Scientist: Here are the two chains, each numbered sequentially from its first residue. The target is a phosphopantetheine-binding protein from Gammaproteobacteria: MNNNEIKALILEELSNIAPEIEADDVPDDQDMREALELDSMDFLNLVIAVSKRTQIVIPEADYAKVLTLNAMISYIMNHA
The binder is a nanobody, and this starting design is our first reference: QVQLVESGGGLVQAGGSLRLSCAASGSDLSLKNVGWYRQAPGKQRELVAAILGGFRPGYADSVKGRFTLSRDNAKNTVYLQMNSLKPEDTAVYYCNVFSPDGYWGQGTQVTVSS

This is the structural model for those sequences.
């Protein structure tokens, strides 16, 4: 998968978790907790769904490394 | 390794309240990711509440507005306050970390009678 495909995947799962979120409203480099007002359950659901679709495990120890859209894309690219 | 022990369960009438405790030995829960799960007889274990470092607590729709997570870092303890309990909340409750190799404890039984 390339960066654009991973980005589209993440944006799709964000809209599934919080349907009010539009893809154009998701910043690339801003912390999703603040930008999208995600709670703990929202973030867990995102990570689980992204891991399932990409087959890339994001362990709990790495949650702090995937807090922006670009950071999550890069994580998946680097572990593919 | 983080060792988590559940307590605080019991028998309560519908509409009642219980507070569950998840105690951790030798770790700082303020930086750890903790979830409360429940398993009713014949059902799969489900995540009902979670607190991740740097995130506000989150809840499953079935318990939102009735359950509240809190943390006491001085005691290395996470609490689950359960209000307006329903018979459907009857289950064994577990706390755990979000790790592929997470250890499941014995849990604490919550029984809500009608």
């Amino acid at each position: 998968m390339n960066n654009n495909e991973i980005k589209a995947l993440i944006l799709e799962e964000l809209s599934n978790i919080a349907p009010e979120i539009e893809a154009d409203d998701v910043p690339d480099d801003q912390d999703m907790r603040e930008a999208l007002e995600l709670d703990s359950m929202d973030f867990l659901n995102l990570v689980i769904a992204v891991s399932k679709r990409t087959q890339i495990v994001i362990p709990e120890a790495d949650y702090a490394k995937v807090l922006t859209l670009n950071a999550m894309i890069s994580y998946i690219m680097n572990h593919a | 390794q983080v060792q988590l022990v559940e307590s605080g369960g019991g028998l309560v009438q519908a509409g009642g309240s219980l507070r569950l405790s998840c105690a951790a030995s030798g770790s700082d829960l303020s930086l750890k990711n903790v979830g409360w799960y429940r398993q009713a007889p014949g059902k799969q274990r489900e995540l009902v509440a979670a607190i991740l470092g740097g995130f506000r607590p989150g809840y499953a729709d079935s318990v939102k507005g009735r359950f509240t997570l809190s943390r006491d870092n001085a005691k290395n303890t996470v609490y689950l306050q359960m209000n307006s309990l329903k018979p459907e909340d009857t289950a064994v409750y577990y706390c755990n970390v979000f790790s592929p190799d997470g250890y499941w404890g014995q849990g604490t039984q919550v029984t809500v009678s009608s």

Colleague: Every structure and every verdict on binding here is a computed prediction, not a laboratory result. Whether any of these designs really binds is unknown.

Scientist: Where does the nanobody sit?

Colleague: On a patch mixing greasy and charged residues. CDR2 does most of the work. Its Leu52 packs on the target's Ser40, Phe43 and Tyr63, and its Phe55 covers Arg33, Asp39, Ser40, Phe43 and Leu67. Its Arg56 forms a salt bridge with the target's Asp39 and hydrogen-bonds to the backbone of Glu37. The backbones of Leu52 and Arg56 bond to the target's Ser40, and that of Gly54 to Arg33. From CDR1, Asn33 hydrogen-bonds to the target's Glu60. Framework Leu47 packs on Met41, and CDR3 Phe98 lies on Leu44 and Glu60.

Scientist: Take Gly58Asn first, late in CDR2. What happens?

Colleague: It is predicted to be highly damaging, so the reference stays. Gly58 only grazes the target's Asp39, Ser40 and Met41, but the model can't place the Asn58 design reliably, so there are no new contacts to read. Probably the added side chain is too bulky for this spot.

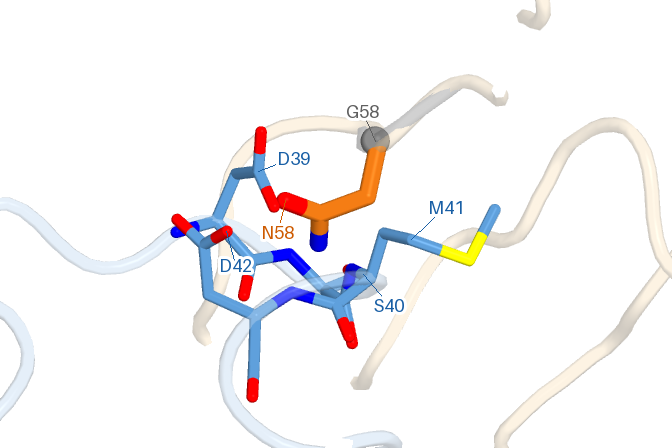
The Gly58Asn swap laid onto the earlier pose, old side chain gray, new one orange, with the target's Asp39, Ser40, Met41 and Asp42 in blue. Only one of the repeated predictions is pictured each time, with dashes for its possible hydrogen bonds; the discussion ignores those that don't recur across predictions.

Scientist: Now Leu52Arg/Phe55Leu, both in CDR2.

Colleague: This pair is a far poorer predicted binder than the reference, which we keep. It alters the two main greasy contacts at once, and no dependable pose comes back. A charged arginine probably suits the surface around the target's Phe43 and Tyr63 badly, but the pairing hides each swap's share.

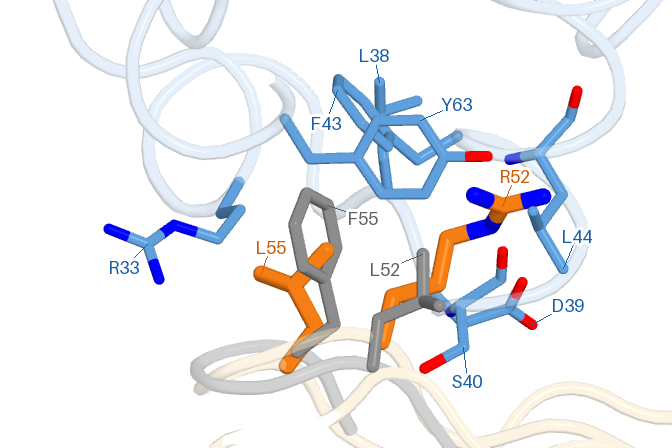
Leu52Arg/Phe55Leu laid onto the earlier pose, with the target's Arg33, Leu38, Asp39, Ser40, Phe43, Leu44 and Tyr63.

Scientist: And a gentler pair, Asn33Ser in CDR1 with Leu52Ile in CDR2?

Colleague: Predicted affinity falls, though less drastically, and the reference is unchanged. Ser33 still hydrogen-bonds to the target's Glu60. Ile52 keeps its backbone bond to Ser40 and its packing on Ser40 and Tyr63, but trades Phe43 for Leu44. That altered greasy contact may matter; the two swaps can't be separated.

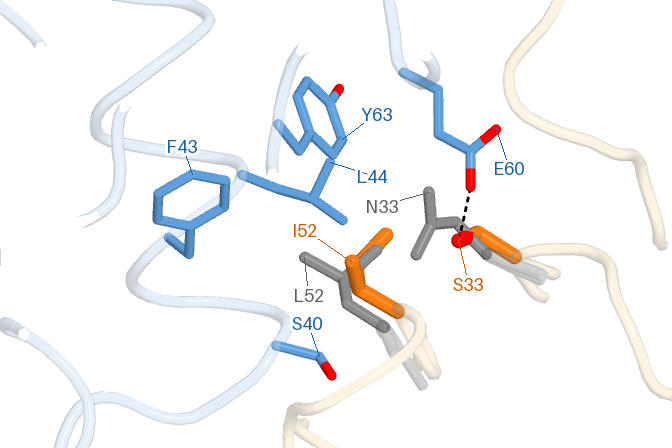
Asn33Ser/Leu52Ile beside the target's Ser40, Phe43, Leu44, Glu60 and Tyr63.

Scientist: Next, Gly53Ile in CDR2 together with Phe98Asn in CDR3.

Colleague: This design is predicted to improve binding, and it becomes the new reference. Residue 53 brushes the target's Arg33 before and after. Asn98 gives up Phe98's packing on Leu44 and only skims Glu60, while the backbone of neighbouring Ser99 gains a hydrogen bond to Glu60. That polar bond may offset the lost greasy contact, but neither swap can take the credit alone.

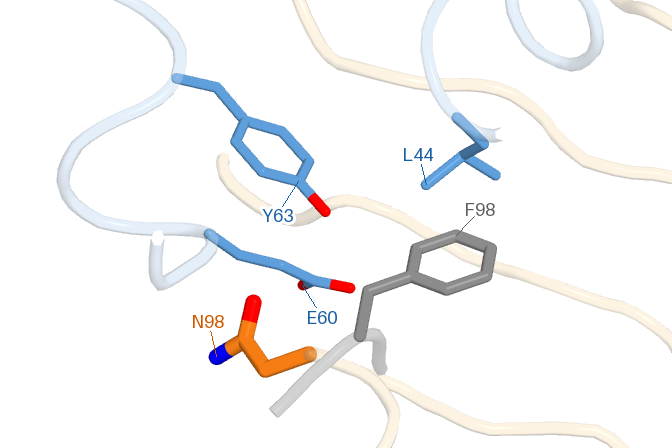
Phe98Asn, with the target's Leu44, Glu60 and Tyr63.

Scientist: Starting from that reference, Ala50Val/Gly54Pro, again in CDR2?

Colleague: Predicted to impair binding, so it isn't carried forward. Val50 packs more fully than Ala50 on the target's Ser40, Met41 and Leu44. Pro54 packs on Arg33, but Gly54's backbone hydrogen bond to that residue is gone. Proline has no backbone N–H to give and is rigid, which may outweigh the extra packing.

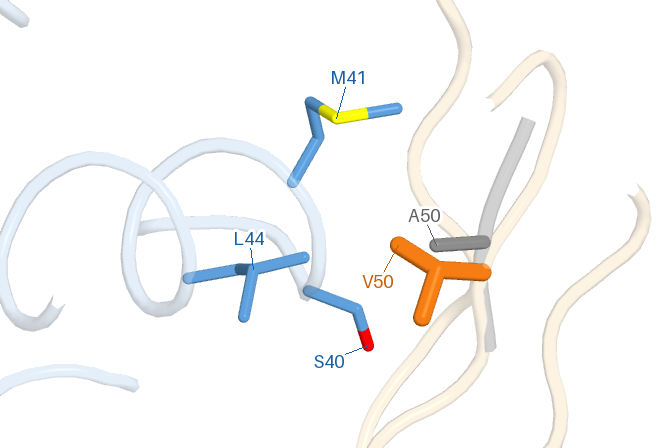
Ala50Val, with the target's Ser40, Met41 and Leu44.

Scientist: What about Asn33Leu on its own?

Colleague: Predicted affinity falls sharply, and the reference holds. Asn33's side chain hydrogen-bonds to the target's Glu60; Leu33 can only pack there and on Leu44, with its backbone making a bond to Glu60 instead. Leu52 also loses its packing on Ser40 and Leu44, and Ser99 its bond to Glu60. A greasy side chain is probably a poor partner for a charged glutamate.

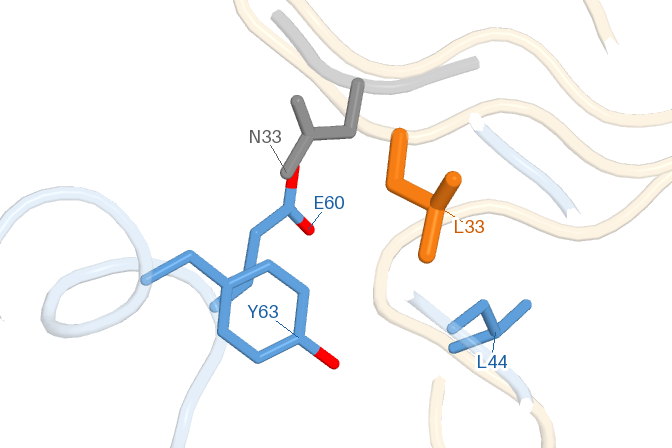
Asn33Leu, with the target's Leu44, Glu60 and Tyr63.

Scientist: Then Leu52Phe/Gly58Asp.

Colleague: A much poorer predicted binder, so we leave it behind. In the reference, Leu52 packs on the target's Ser40, Phe43, Leu44 and Tyr63, while Gly58 lies close to Asp39. The model settles on no trustworthy pose for the pair. Asp58 would put a negative charge near the target's own Asp39, a likely clash of charges, though Phe52 may share the blame.

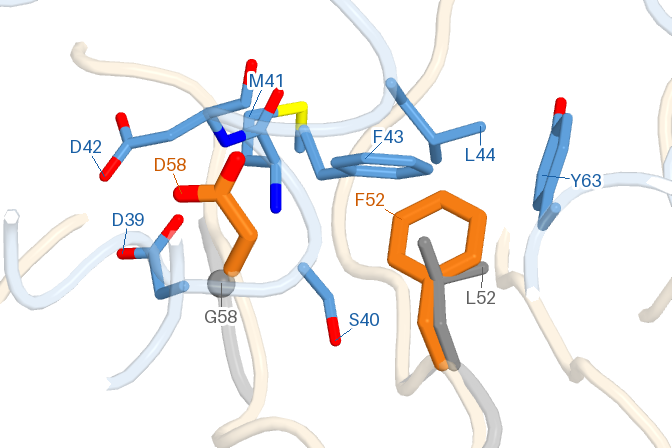
Leu52Phe/Gly58Asp laid onto the earlier pose, with the target's Asp39, Ser40, Met41, Asp42, Phe43, Leu44 and Tyr63.

Scientist: Ile51Asn, one position before Leu52?

Colleague: It is predicted to be advantageous, and this design becomes the reference. The contacts say little about why: Ile51 and Asn51 both just graze the target's Ser40. A polar side chain may simply be more at ease beside that serine.

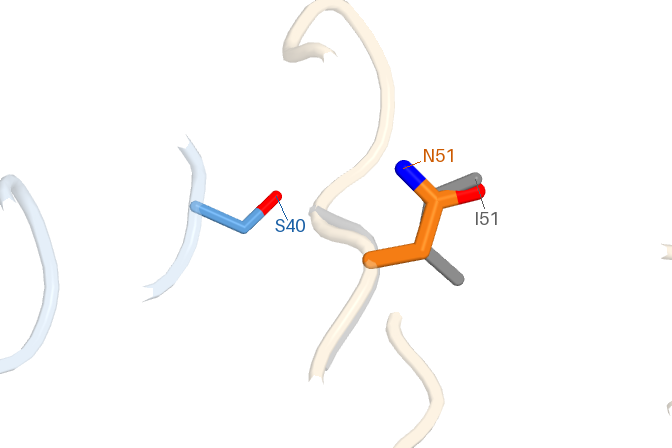
Ile51Asn, with the target's Ser40.

Scientist: So Asn51 is now in place. What if Asn51Ile comes together with Ser99Ala in CDR3?

Colleague: That is a poorer predicted binder, and Asn51 stays. Ala99 keeps the hydrogen bond to the target's Glu60, since the backbone makes it, and Ile51 still only grazes Ser40. The drop fits the gain seen when Asn51 came in, but the contacts don't settle which swap causes it.

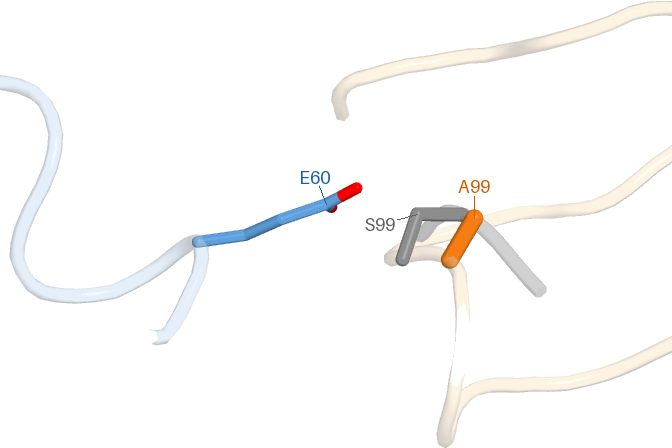
Ser99Ala, with the target's Glu60.

Scientist: Leu52Ala/Tyr59Gln, both in CDR2?

Colleague: Predicted to be severely damaging, with no change of reference. Ala52 keeps the backbone hydrogen bond to the target's Ser40 but loses all of Leu52's packing on Ser40, Phe43, Leu44 and Tyr63. Residue 59 merely skims Met41 either way. The smaller side chain's lost greasy contact is a likely cause, although Tyr59Gln may contribute.

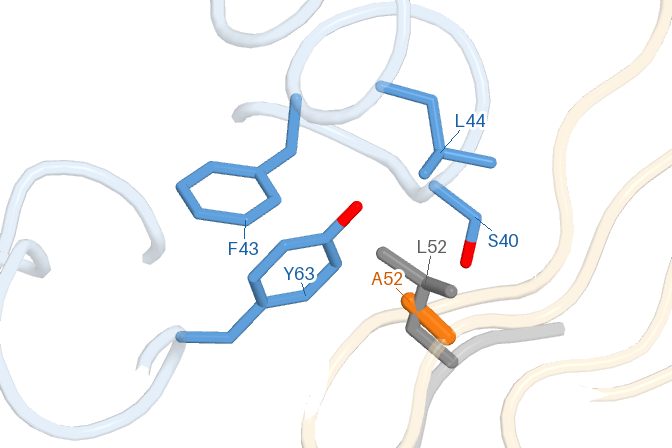
Leu52Ala, with the target's Ser40, Phe43, Leu44 and Tyr63.

Scientist: Lys32Arg, in CDR1?

Colleague: It is predicted to be tolerated, with binding about level, so the reference stands. Neither side chain holds a steady contact with the target, and the positive charge is kept.

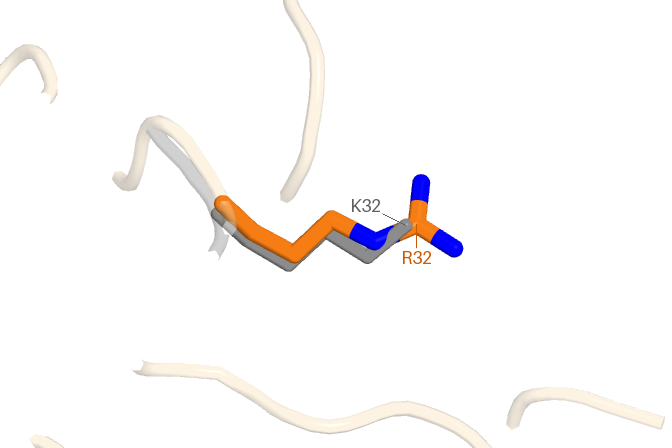
Lys32Arg, with no target residue close enough to be drawn.

Scientist: Back to position 58, with the smallest possible step: Gly58Ala.

Colleague: Even this is predicted to impair binding badly, and Gly58 is kept. The glycine sits lightly against the target's Asp39, Ser40 and Met41, and adding one methyl group leaves the model without a reliable pose. The spot may be too tight for any side chain, or the loop may need glycine's flexibility.

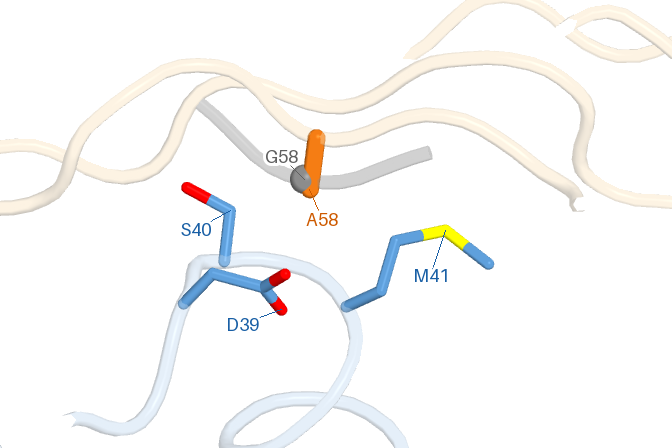
Gly58Ala, with the target's Asp39, Ser40 and Met41.

Scientist: Asn51Tyr/Phe55Asn?

Colleague: Predicted affinity drops a long way, so the reference is untouched. Asn55 hydrogen-bonds to the backbone of the target's Leu38 and Asp39, but gives up Phe55's packing on Arg33, Ser40, Phe43 and Leu67. Tyr51 still only brushes Ser40, and Leu52 no longer packs on Tyr63. The new polar bonds probably don't repay the lost aromatic surface, though Tyr51 may do harm too.

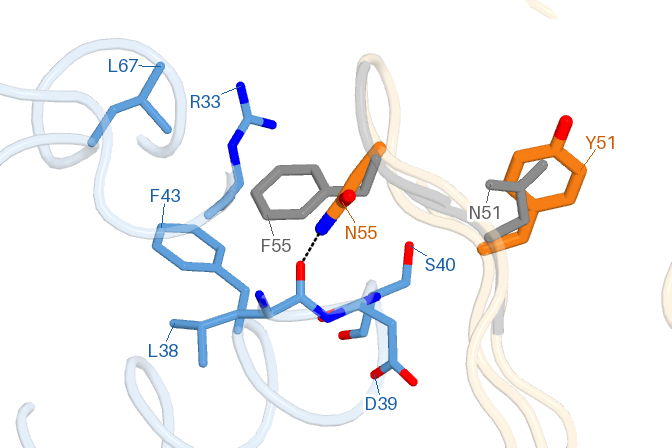
Asn51Tyr/Phe55Asn, with the target's Arg33, Leu38, Asp39, Ser40, Phe43 and Leu67.

Scientist: Gly102Asn, towards the end of CDR3?

Colleague: Predicted binding hardly moves, and the reference remains. Neither residue has a steady contact with the target, which fits a neutral result.

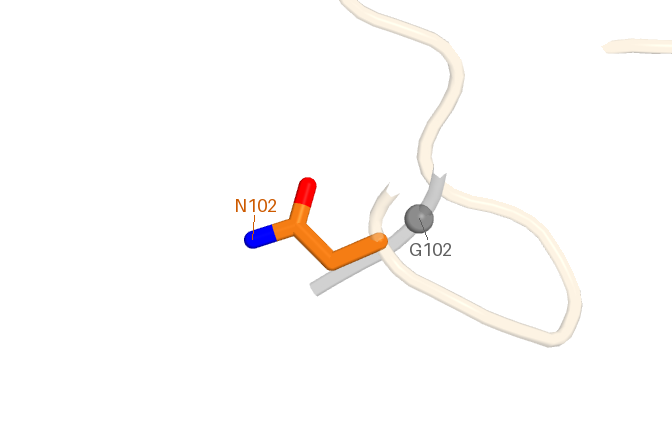
Gly102Asn, with no target residue close enough to be drawn.

Scientist: Phe55Gly/Asn98Thr, then, in CDR2 and CDR3.

Colleague: This is a far poorer predicted binder, so both original residues stay. Gly55 only grazes the target's Arg33 and Ser40, where Phe55 covered five residues. Thr98 does pack on Glu60, but Ser99's backbone bond to Glu60 disappears, and the bond to Arg33 passes from Gly54's backbone to Ile53's. Losing the aromatic ring is a likely contributor, not a proven sole cause.

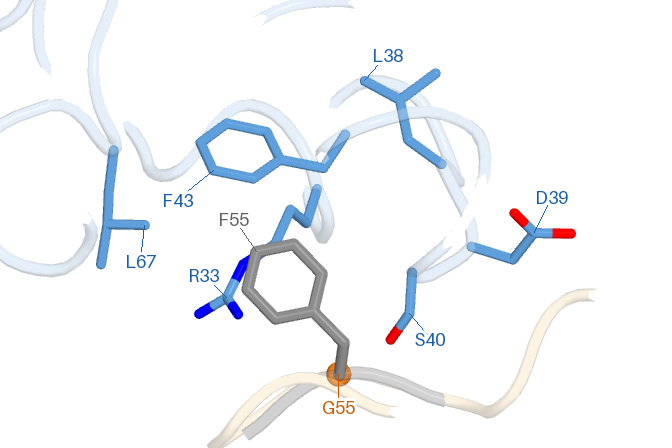
Phe55Gly, with the target's Arg33, Leu38, Asp39, Ser40, Phe43 and Leu67.

Scientist: Ala50Trp/Tyr59Ile?

Colleague: Predicted to be very damaging, and not kept. Ala50 sits lightly against the target's Ser40, Met41 and Leu44, and Tyr59 against Met41. With both changed, no pose can be trusted. Tryptophan is probably too large for alanine's place, but the pair can't be untangled.

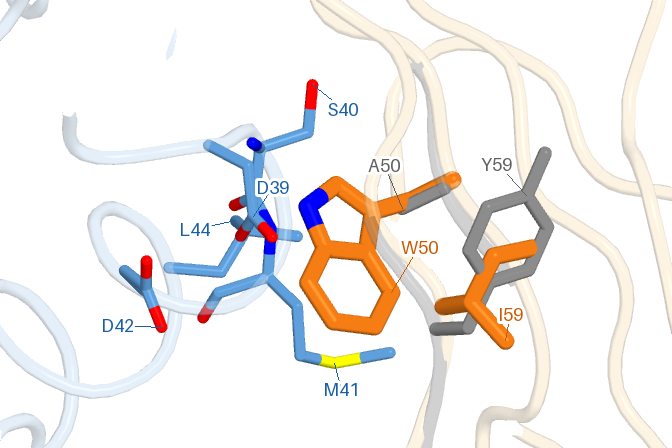
Ala50Trp/Tyr59Ile laid onto the earlier pose, with the target's Ser40, Met41, Leu44, Asp39 and Asp42.

Scientist: Tyr59Lys alone?

Colleague: It is predicted to weaken binding greatly, so Tyr59 stays. The contacts don't explain it: both residues only skim the target's Met41, while Leu47 gains packing on Leu44 and Asn98 on Glu60. Swapping an aromatic ring for a charged chain may cost something those contacts don't show.

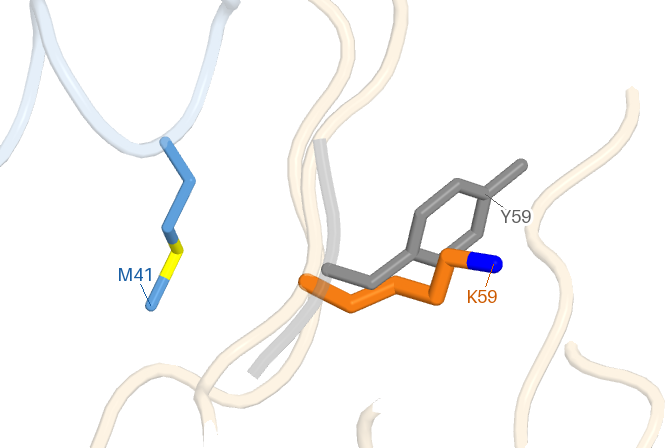
Tyr59Lys, with the target's Met41.

Scientist: And Leu52His/Gly58Tyr?

Colleague: Predicted to be strongly damaging, and the reference is kept. No believable pose emerges, so there are no new contacts to compare. His52 is more polar than the leucine that packs among the target's greasy residues, and Tyr58 puts a bulky ring where even alanine fared badly. Either could be responsible.

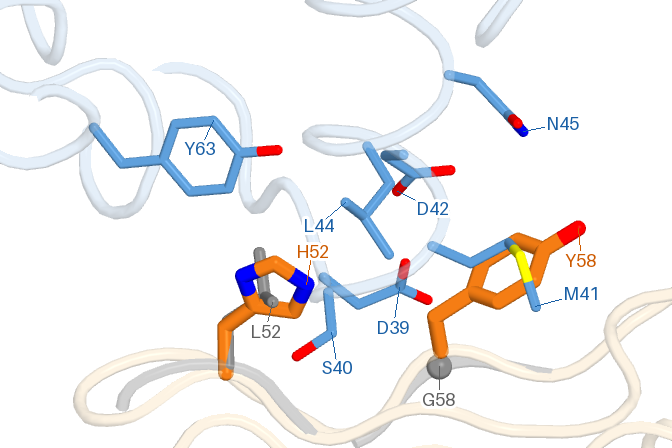
Leu52His/Gly58Tyr laid onto the earlier pose, with the target's Asp39, Ser40, Met41, Asp42, Leu44, Asn45 and Tyr63.

Scientist: Which design does that leave on top?

Colleague: The one with Gly53Ile, Phe98Asn and Ile51Asn, a far better predicted binder than the start, in a pose the model holds with moderate confidence: QVQLVESGGGLVQAGGSLRLSCAASGSDLSLKNVGWYRQAPGKQRELVAANLIGFRPGYADSVKGRFTLSRDNAKNTVYLQMNSLKPEDTAVYYCNVNSPDGYWGQGTQVTVSS

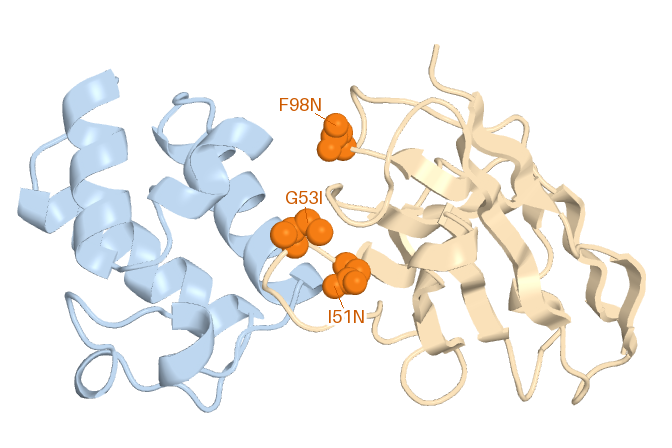
The whole final complex, target pale blue and binder pale orange, with the side chains that differ from the start as orange spheres.

Scientist: So what does this target want from a binder?

Colleague: The predictions favor a greasy CDR2 centre. Keep Leu52 against the target's Ser40, Phe43, Leu44 and Tyr63, and aromatic Phe55 across Arg33 to Leu67. Every replacement tried at either position did worse, though always alongside another swap.

At 33, they favor a small polar side chain that can hydrogen-bond to the target's Glu60. Leucine alone did far worse; serine kept the bond but was tested only in a pair that lost ground.

Position 58 should stay glycine: alanine and asparagine each failed on their own. Tyr59 is also best kept, since lysine alone was very costly. Large side chains at 50 and proline at 54 look risky, though neither was tested alone.

Asparagine at 51 is favored over isoleucine. Ile53 and Asn98 are favored as a pair, with their separate shares unknown. Arg56, near the target's Asp39, and Leu47, on Met41, look useful from their contacts, but no swap tested them. Positions 32 and 102, away from the target, seem free to vary, at least for the swaps tried.